# Designing a nanobody against a Kribbella DUF664 protein

A tryptophan sits in a target loop just ahead of two consecutive prolines, at a site built from both loops and helices. The target is a DUF664 domain-containing protein from Kribbella, and the binder is a nanobody. All structures and outcomes here are computed predictions about their interface, not measurements.

Target sequence: MELTGSDFDRIRREHLRGVRRHDFALLWLAAEQRADALKARRREDSYLAGVVSTCRWIANAGVTFDEPIDGRHGESARSPIGCRSSSAIEELIESEASEAERLSARGWDPPGMPGYVAGVTATFAWTWRRSHRPPIEVSGLLAG

Starting nanobody: EVQLVESGGGLVQAGGSLRLSCVASGINANLYFMAWYRQPPGNERDWVATIPNEYIAYADSVKGRFTVSRDNAKNTLYLQMNSLEPEDTATYYCWDHLGGIWGQGTLVTVSS

The predicted pose of the binder on its target:
Amino acid sequence: MELTGSDFDRIRREHLRGVRRHDFALLWLAAEQRADALKARRREDSYLAGVVSTCRWIANAGVTFDEPIDGRHGESARSPIGCRSSSAIEELIESEASEAERLSARGWDPPGMPGYVAGVTATFAWTWRRSHRPPIEVSGLLAG
Amino acid sequence: EVQLVESGGGLVQAGGSLRLSCVASGINANLYFMAWYRQPPGNERDWVATIPNEYIAYADSVKGRFTVSRDNAKNTLYLQMNSLEPEDTATYYCWDHLGGIWGQGTLVTVSS
């Protein structure tokens, strides 16, 4: 997914706790670039998929499908666990983060996607739970 | 409270194609975090494909031959199966991970 200035402008400060919009954008861009590189090599990383899905929803990004849904090739990002079409707001972010933590504690992932819930949980831990560790290593982000 | 009904199974020759459907009904039914499984005769259920969000994961044995799609207006999940092999013979099930609900299954038989 290619990020635009419009995508950056959609990042809301109130969707982040203790993470600057710029630092979130660096994480999101790095995650998207790695996902694109893996897709080009026909490889998968479900942890990274969890990170990307969470970032896209927090940022209220548009997403493009490989296969059309209802004759469309894209829609607004859905929440990473509950798959809600509603935009990320504080109440929903709290709900999604809590559910990701609950599923992670049980060791559950969607079938065939090992590490997906860990990727979601790690992203919310950084963006919403004030963890000092970003979910992936990124140039320009400080590790705690 | 979600109900899943699979259809579209049948007898097909090797190399042929079939399209399976899974119709979801009930309150809050949706077509996300769904999965396709199959159970070959006398064997355990095997995972086929998962659709959490915008990502689709496929089992290695079906990559390039099977494609999942959705029609949200009809609350229907599809499994397009191409280049079918006798080893694809199984009862195919859809699964809703949020509700923990299985469909009744649809039988696919691939003849030599």

Numbering runs sequentially along each chain rather than by an antibody scheme. Every substitution is in the binder, and each mutant is made from and compared with the best design so far.

1. Y to S at position 55 shortens a CDR2 side chain that rests on target A49. Is this mutant predicted to hold the target more tightly? Seemingly not; its grip loosens. S55 makes no lasting contact, and the binder also loses the salt bridge from its E54 to target R56 and the contact of its N72 with target D70. Serine is probably too small to reach the helix.

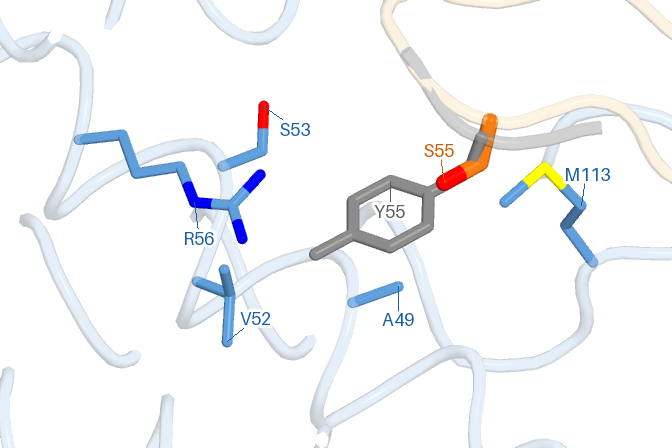
Y to S at position 55 near target A49, V52 and S53, with the old side chain gray, the new one orange and target residues blue. Throughout, dashed lines are the polar contacts of just the one model drawn; some don't hold up in repeat predictions, and the text doesn't count them.

2. Binder N53, in CDR2, lies against target R78 and hydrogen bonds to the backbone of R78 and S79, while Y55 touches target A49. Are N to D at position 53 and Y to F at position 55 likely to make the binder stickier? No, likely less sticky. The mutant cannot be placed reliably on the target. Aspartate gives up a hydrogen-bond donor and phenylalanine lacks the hydroxyl, so either could be responsible.

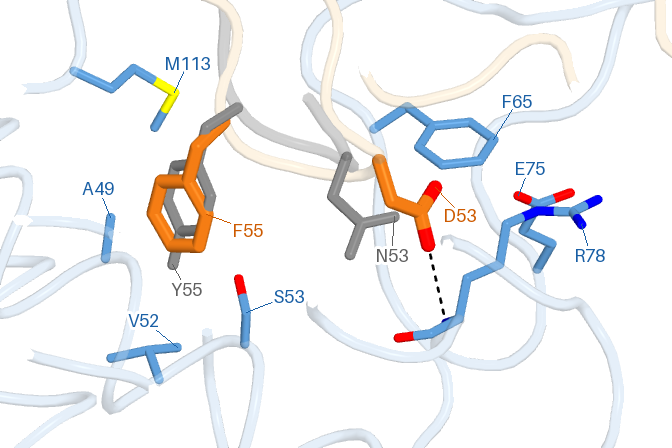
N to D at position 53 and Y to F at position 55, with target A49, S53 and R78.

3. In CDR2, T50 touches target P111 and hydrogen bonds to its backbone; in CDR3, H97 leans on target W108. Would you agree that T to V at position 50 with H to Y at position 97 gives a better predicted binder? Disagree; it is modelled as binding far worse, with no dependable arrangement on the target. Valine resembles threonine in shape but cannot make that hydrogen bond, a plausible cost, though the tyrosine may contribute.

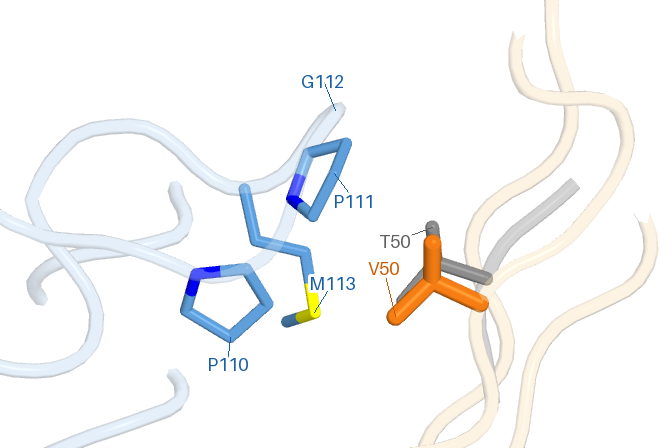
T to V at position 50, beside target P110, P111 and G112.

4. F33, in CDR1, contacts target I81, C83, W108, P110 and Y116, and T50 bonds to the target's P111 backbone. If we introduce F to L at position 33 and T to Q at position 50, should we expect improvement? No, expect a steep decline. The binding geometry becomes uncertain. Leucine may cover less of the hydrophobic patch, and glutamine may be too long to reproduce threonine's bond.

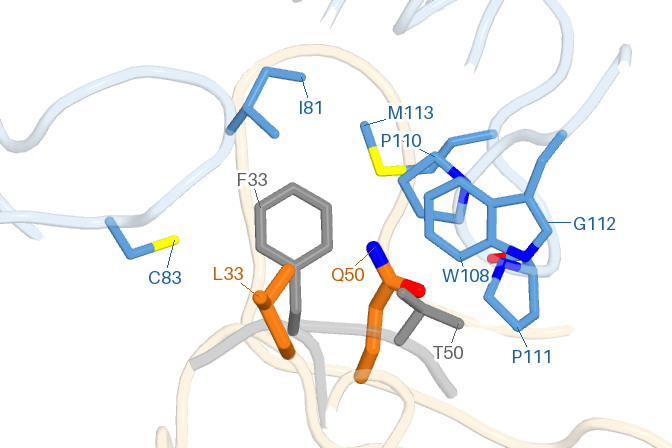
F to L at position 33 and T to Q at position 50, laid onto the earlier design's pose near target C83, W108 and P111.

5. Y32, in CDR1, hydrogen bonds to target E75 and R78 and rests against R78 and C83. Does Y to F at position 32 gain or lose predicted affinity? Neither, so the tyrosine stays. F32 keeps only the C83 contact. Elsewhere, binder H97 gains a hydrogen bond to target W108, and F33 leaves target C83. The hydroxyl's bonds seem to add little overall, perhaps because water competes for them.

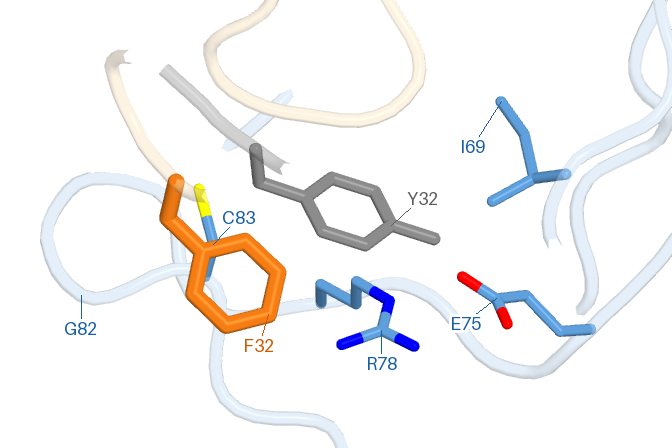
Y to F at position 32, with target E75, R78 and C83.

6. Binder Y55 touches target A49, and H97 touches target W108. With Y to W at position 55 and H to R at position 97, would you call the predicted binding stronger or weaker? Stronger, and both substitutions are carried forward. W55 covers target A49 and V52 and hydrogen bonds to S53. R97 lies on target L103 and W108 and forms a salt bridge with E99. Both side chains reach farther, which probably helps, but their contributions cannot be separated.

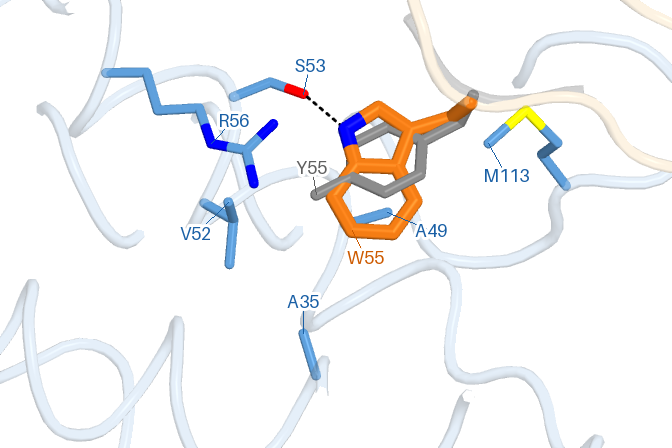
Y to W at position 55, beside target A49, V52 and S53.

7. W95, in CDR3, now sits against target P111. Is the mutant with Y in place of W at position 95 predicted to hold on more tightly? Seemingly not; its grip loosens greatly, and no trustworthy complex emerges. This lone substitution suggests that being aromatic is not enough here. Tryptophan's broad face may be needed to cover the proline or to support the binder's own loop.

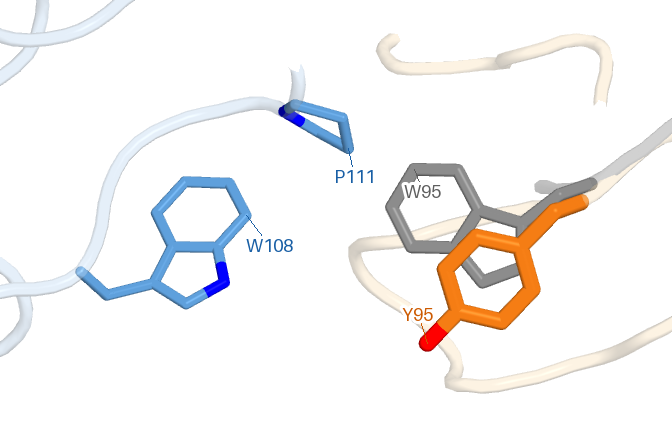
W to Y at position 95, with target W108 and P111.

8. Binder Y32 bonds to target E75 and contacts R78 and C83, while T50 touches and bonds to target P111. Are Y to L at position 32 and T to F at position 50 likely to make the binder stickier? No, likely far less sticky, and its placement is unresolved. Phenylalanine cannot make threonine's bond and may crowd the proline loop. Losing the ring at position 32 could also matter.

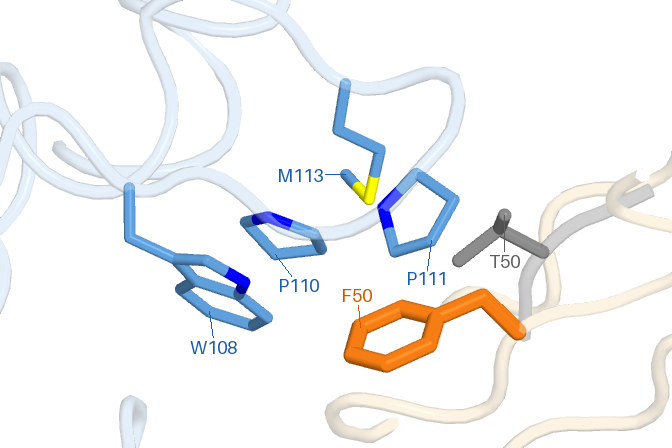
T to F at position 50, near target W108, P110 and P111.

9. Binder F33 contacts target I81, C83, W108 and P110. E54, in CDR2, forms a salt bridge with target R56 and touches V63. Do you agree that F to Y at position 33 with E to A at position 54 improves predicted binding? Disagree; the prediction is much worse and offers no reliable pose. Tyrosine may push a hydroxyl into a nonpolar patch, and alanine cannot pair with R56. Either might account for the decline.

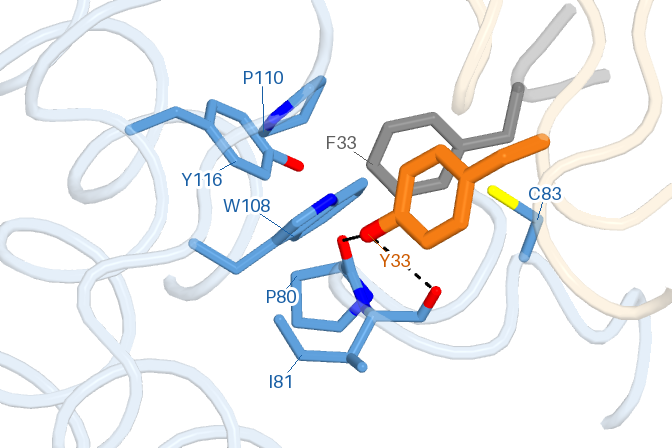
F to Y at position 33, among target I81, C83, W108 and P110.

10. In the best design so far, N53 only grazes target Y116, and L98, in CDR3, only brushes target G82. Should we expect improvement from N to L at position 53 and L to F at position 98? Yes, improvement is expected, and both are kept. L53 settles against target R78, P80 and C83, while F98 lies on G82. The pair probably buries more surface: arginine's stem can accept nonpolar contact, and glycine leaves room for a flat ring.

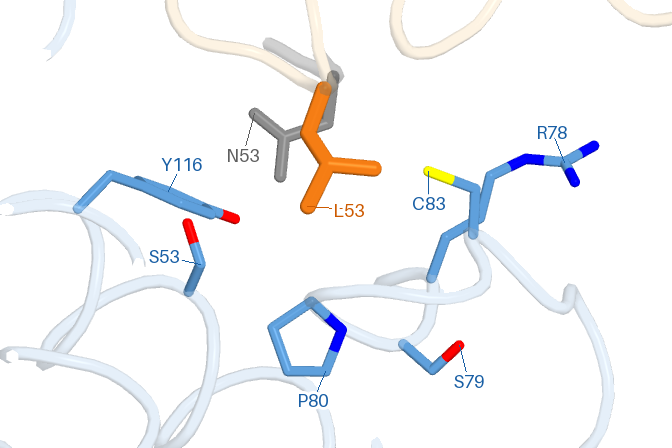
N to L at position 53, with target R78, P80 and C83.

11. Binder E54 pairs with target R56 and touches F65, while R97 pairs with target E99 and touches W108. Do E to Y at position 54 and R to D at position 97 raise or lower predicted affinity? They lower it sharply. Y54 reaches target V63, F65 and E75, and D97 touches and hydrogen bonds to W108, but both salt bridges vanish. Binder Y32, A57 and W95 also lose interactions with target E75, M113 and P111, respectively. The new contacts apparently cannot compensate, and D97 may be repelled by E99.

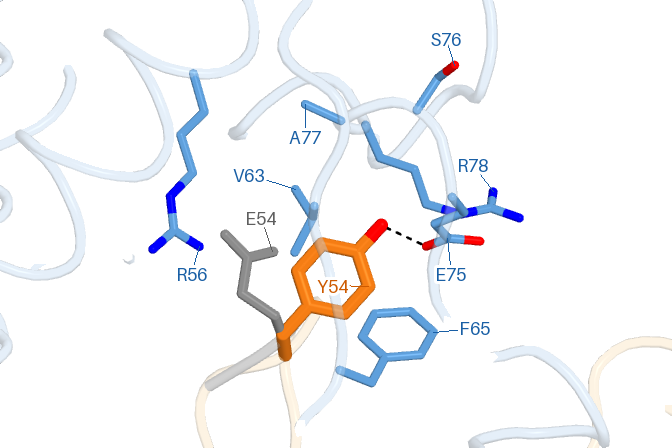
E to Y at position 54, near target R56, V63, F65 and E75.

12. Binder F33 touches target C83, W108, P110 and Y116, and L53 touches target R78, P80 and C83. Would F to L at position 33 with L to N at position 53 give a stronger or weaker predicted binder? Weaker. Both new residues rest only on C83, although N53 also bonds to the target's S79 backbone. Binder Y32 loses its bond to target E75, and F98 leaves target G82. Reduced nonpolar coverage is a likely cause, at either position or both.

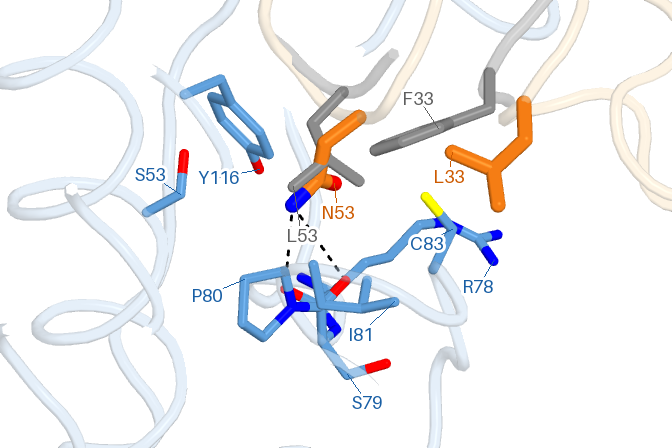
L to N at position 53 and F to L at position 33, with target R78, S79, P80 and C83.

13. P52, in CDR2, touches only target M113. With P to L at position 52, is the binder predicted to hold on more tightly? Seemingly yes, by a wide margin, and this mutant becomes the best design so far. L52 contacts target P110, M113 and Y116, probably filling a hydrophobic recess that proline leaves partly empty. Binder Y32, W55 and N72 gain interactions with target F65, M113 and E67, respectively, while Y32 loses a bond to R78, F33 leaves Y116 and T50 stops packing against P111.

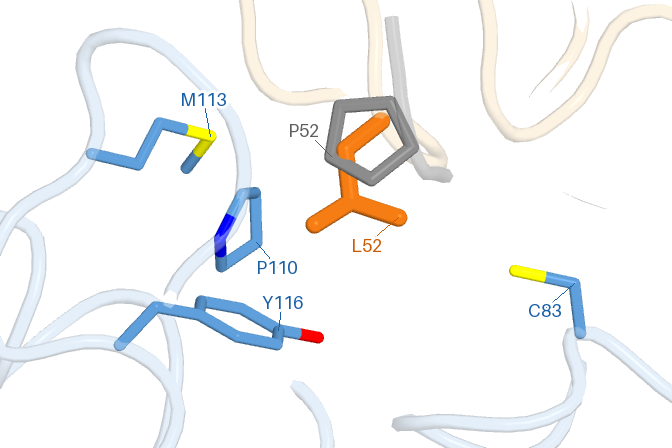
P to L at position 52, among target P110, M113 and Y116.

14. Binder L53 rests on target R78 and C83, while A57, in CDR2, just skims target E44, G112 and M113. Are L to V at position 53 and A to V at position 57 likely to make the binder stickier? No, it is likely unchanged, and neither is kept. V53 retains both contacts, and V57 meets E44 and M113. Elsewhere, binder Y32 trades target F65 and C83 for packing on E75, and a hydrogen bond from binder N72 to target E67 gives way to one from A73 to D70. The gains and losses may cancel.

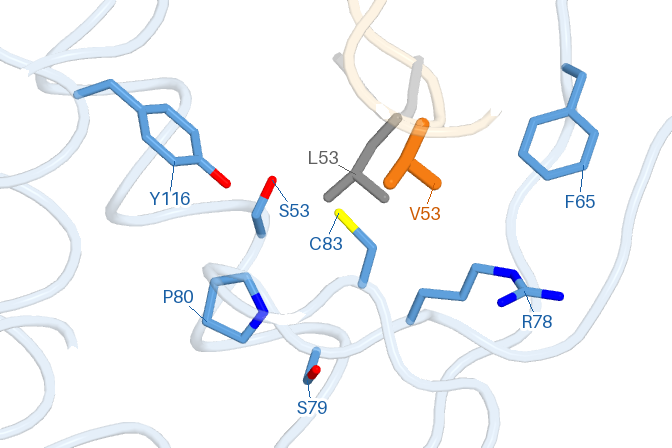
L to V at position 53, beside target R78 and C83.

15. Binder L52 contacts target P110, M113 and Y116, and L53 contacts target R78 and C83. Would you agree that L to E at position 52 with L to I at position 53 makes a better predicted binder? Disagree; it is modelled as binding much worse. I53 keeps its contacts, while E52 loses P110 but still touches M113 and Y116, hydrogen bonding to the latter. Binder R97 gains a bond to the target's I81 backbone, and N72 loses its bond to target E67. A charge in the hydrophobic recess is the likelier cause, though it is not tested alone.

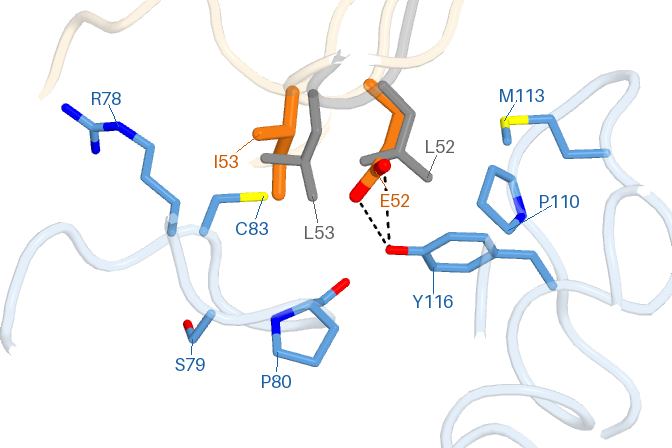
L to E at position 52 and L to I at position 53, with target R78, C83, P110, M113 and Y116.

16. Binder A57 makes only faint contact with target E44, G112 and M113. If we introduce A to K at position 57, should we expect improvement? No, expect no meaningful change, so the alanine remains. K57 touches M113 and E44 and forms a salt bridge with E44, while binder E54 slips off target F65. The bridge may add little because water competes for both charges and the flexible lysine must be held still.

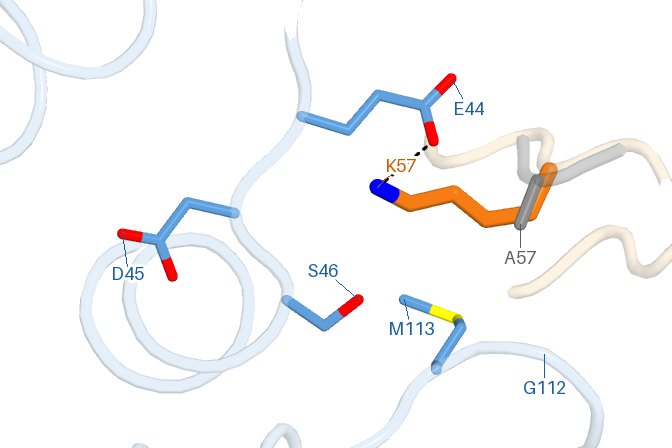
A to K at position 57, near target E44 and M113.

17. Binder R97 now contacts only target W108, and F98 lies on target G82 and C83. Do R to W at position 97 and F to N at position 98 gain or lose predicted affinity? Neither, and they are not kept. W97 touches target L103 and W108 and bonds to the I81 backbone, whereas N98 hardly reaches G82. Binder F33 gains contact with target P111, and N72 loses its bond to target E67. Added contact at position 97 may offset the loss at 98.

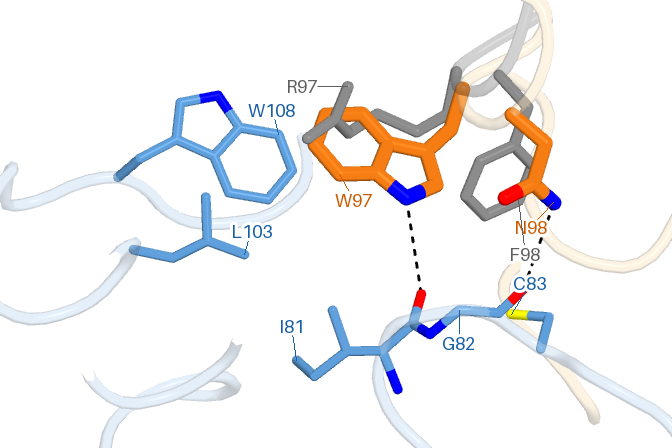
R to W at position 97 and F to N at position 98, with target I81, G82, L103 and W108.

The best design overall is mutant 13, which carries L52, L53, W55, R97 and F98. It is predicted to bind far better than the starting nanobody, and its interface is modelled with confidence.

Final nanobody: EVQLVESGGGLVQAGGSLRLSCVASGINANLYFMAWYRQPPGNERDWVATILLEWIAYADSVKGRFTVSRDNAKNTLYLQMNSLEPEDTATYYCWDRFGGIWGQGTLVTVSS

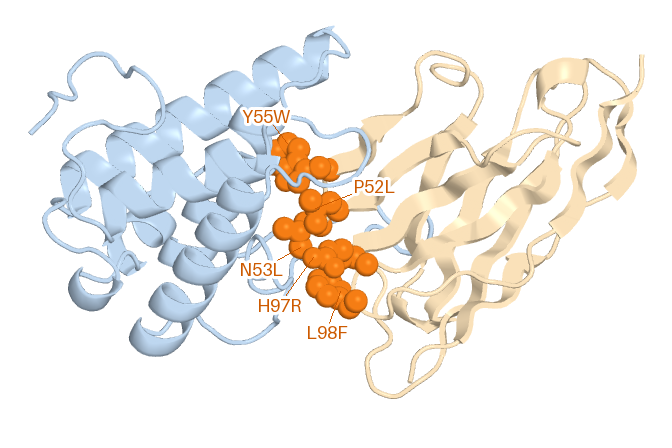
The whole final complex, with the target pale blue, the binder pale orange and the side chains that differ from the start as orange spheres.

Against this target, the predictions favor broad nonpolar coverage with a few well-placed polar contacts. The clearest preferences are leucine at binder position 52, against target P110, M113 and Y116, and tryptophan at 95, against target P111. They also favor phenylalanine at 33 over target C83, W108 and P110, an aliphatic residue at 53 against R78 and C83, and tryptophan at 55 along the helix bearing A49, V52 and S53. A large side chain at 97 beside target W108 and phenylalanine at 98 over G82 fit the models too, although these five positions are judged mostly from paired substitutions.

Among polar contacts, the predictions favor keeping binder T50 bonded to the target's P111 backbone and E54 paired with target R56. Every mutant that replaces either fares far worse, though always alongside another substitution. Position 32 accepts tyrosine or phenylalanine, and extra contacts at 57 bring no predicted gain. The models argue against small residues at 55, tyrosine at 95 and, less certainly, replacing F33 or putting acidic side chains at 52, 53 or 97.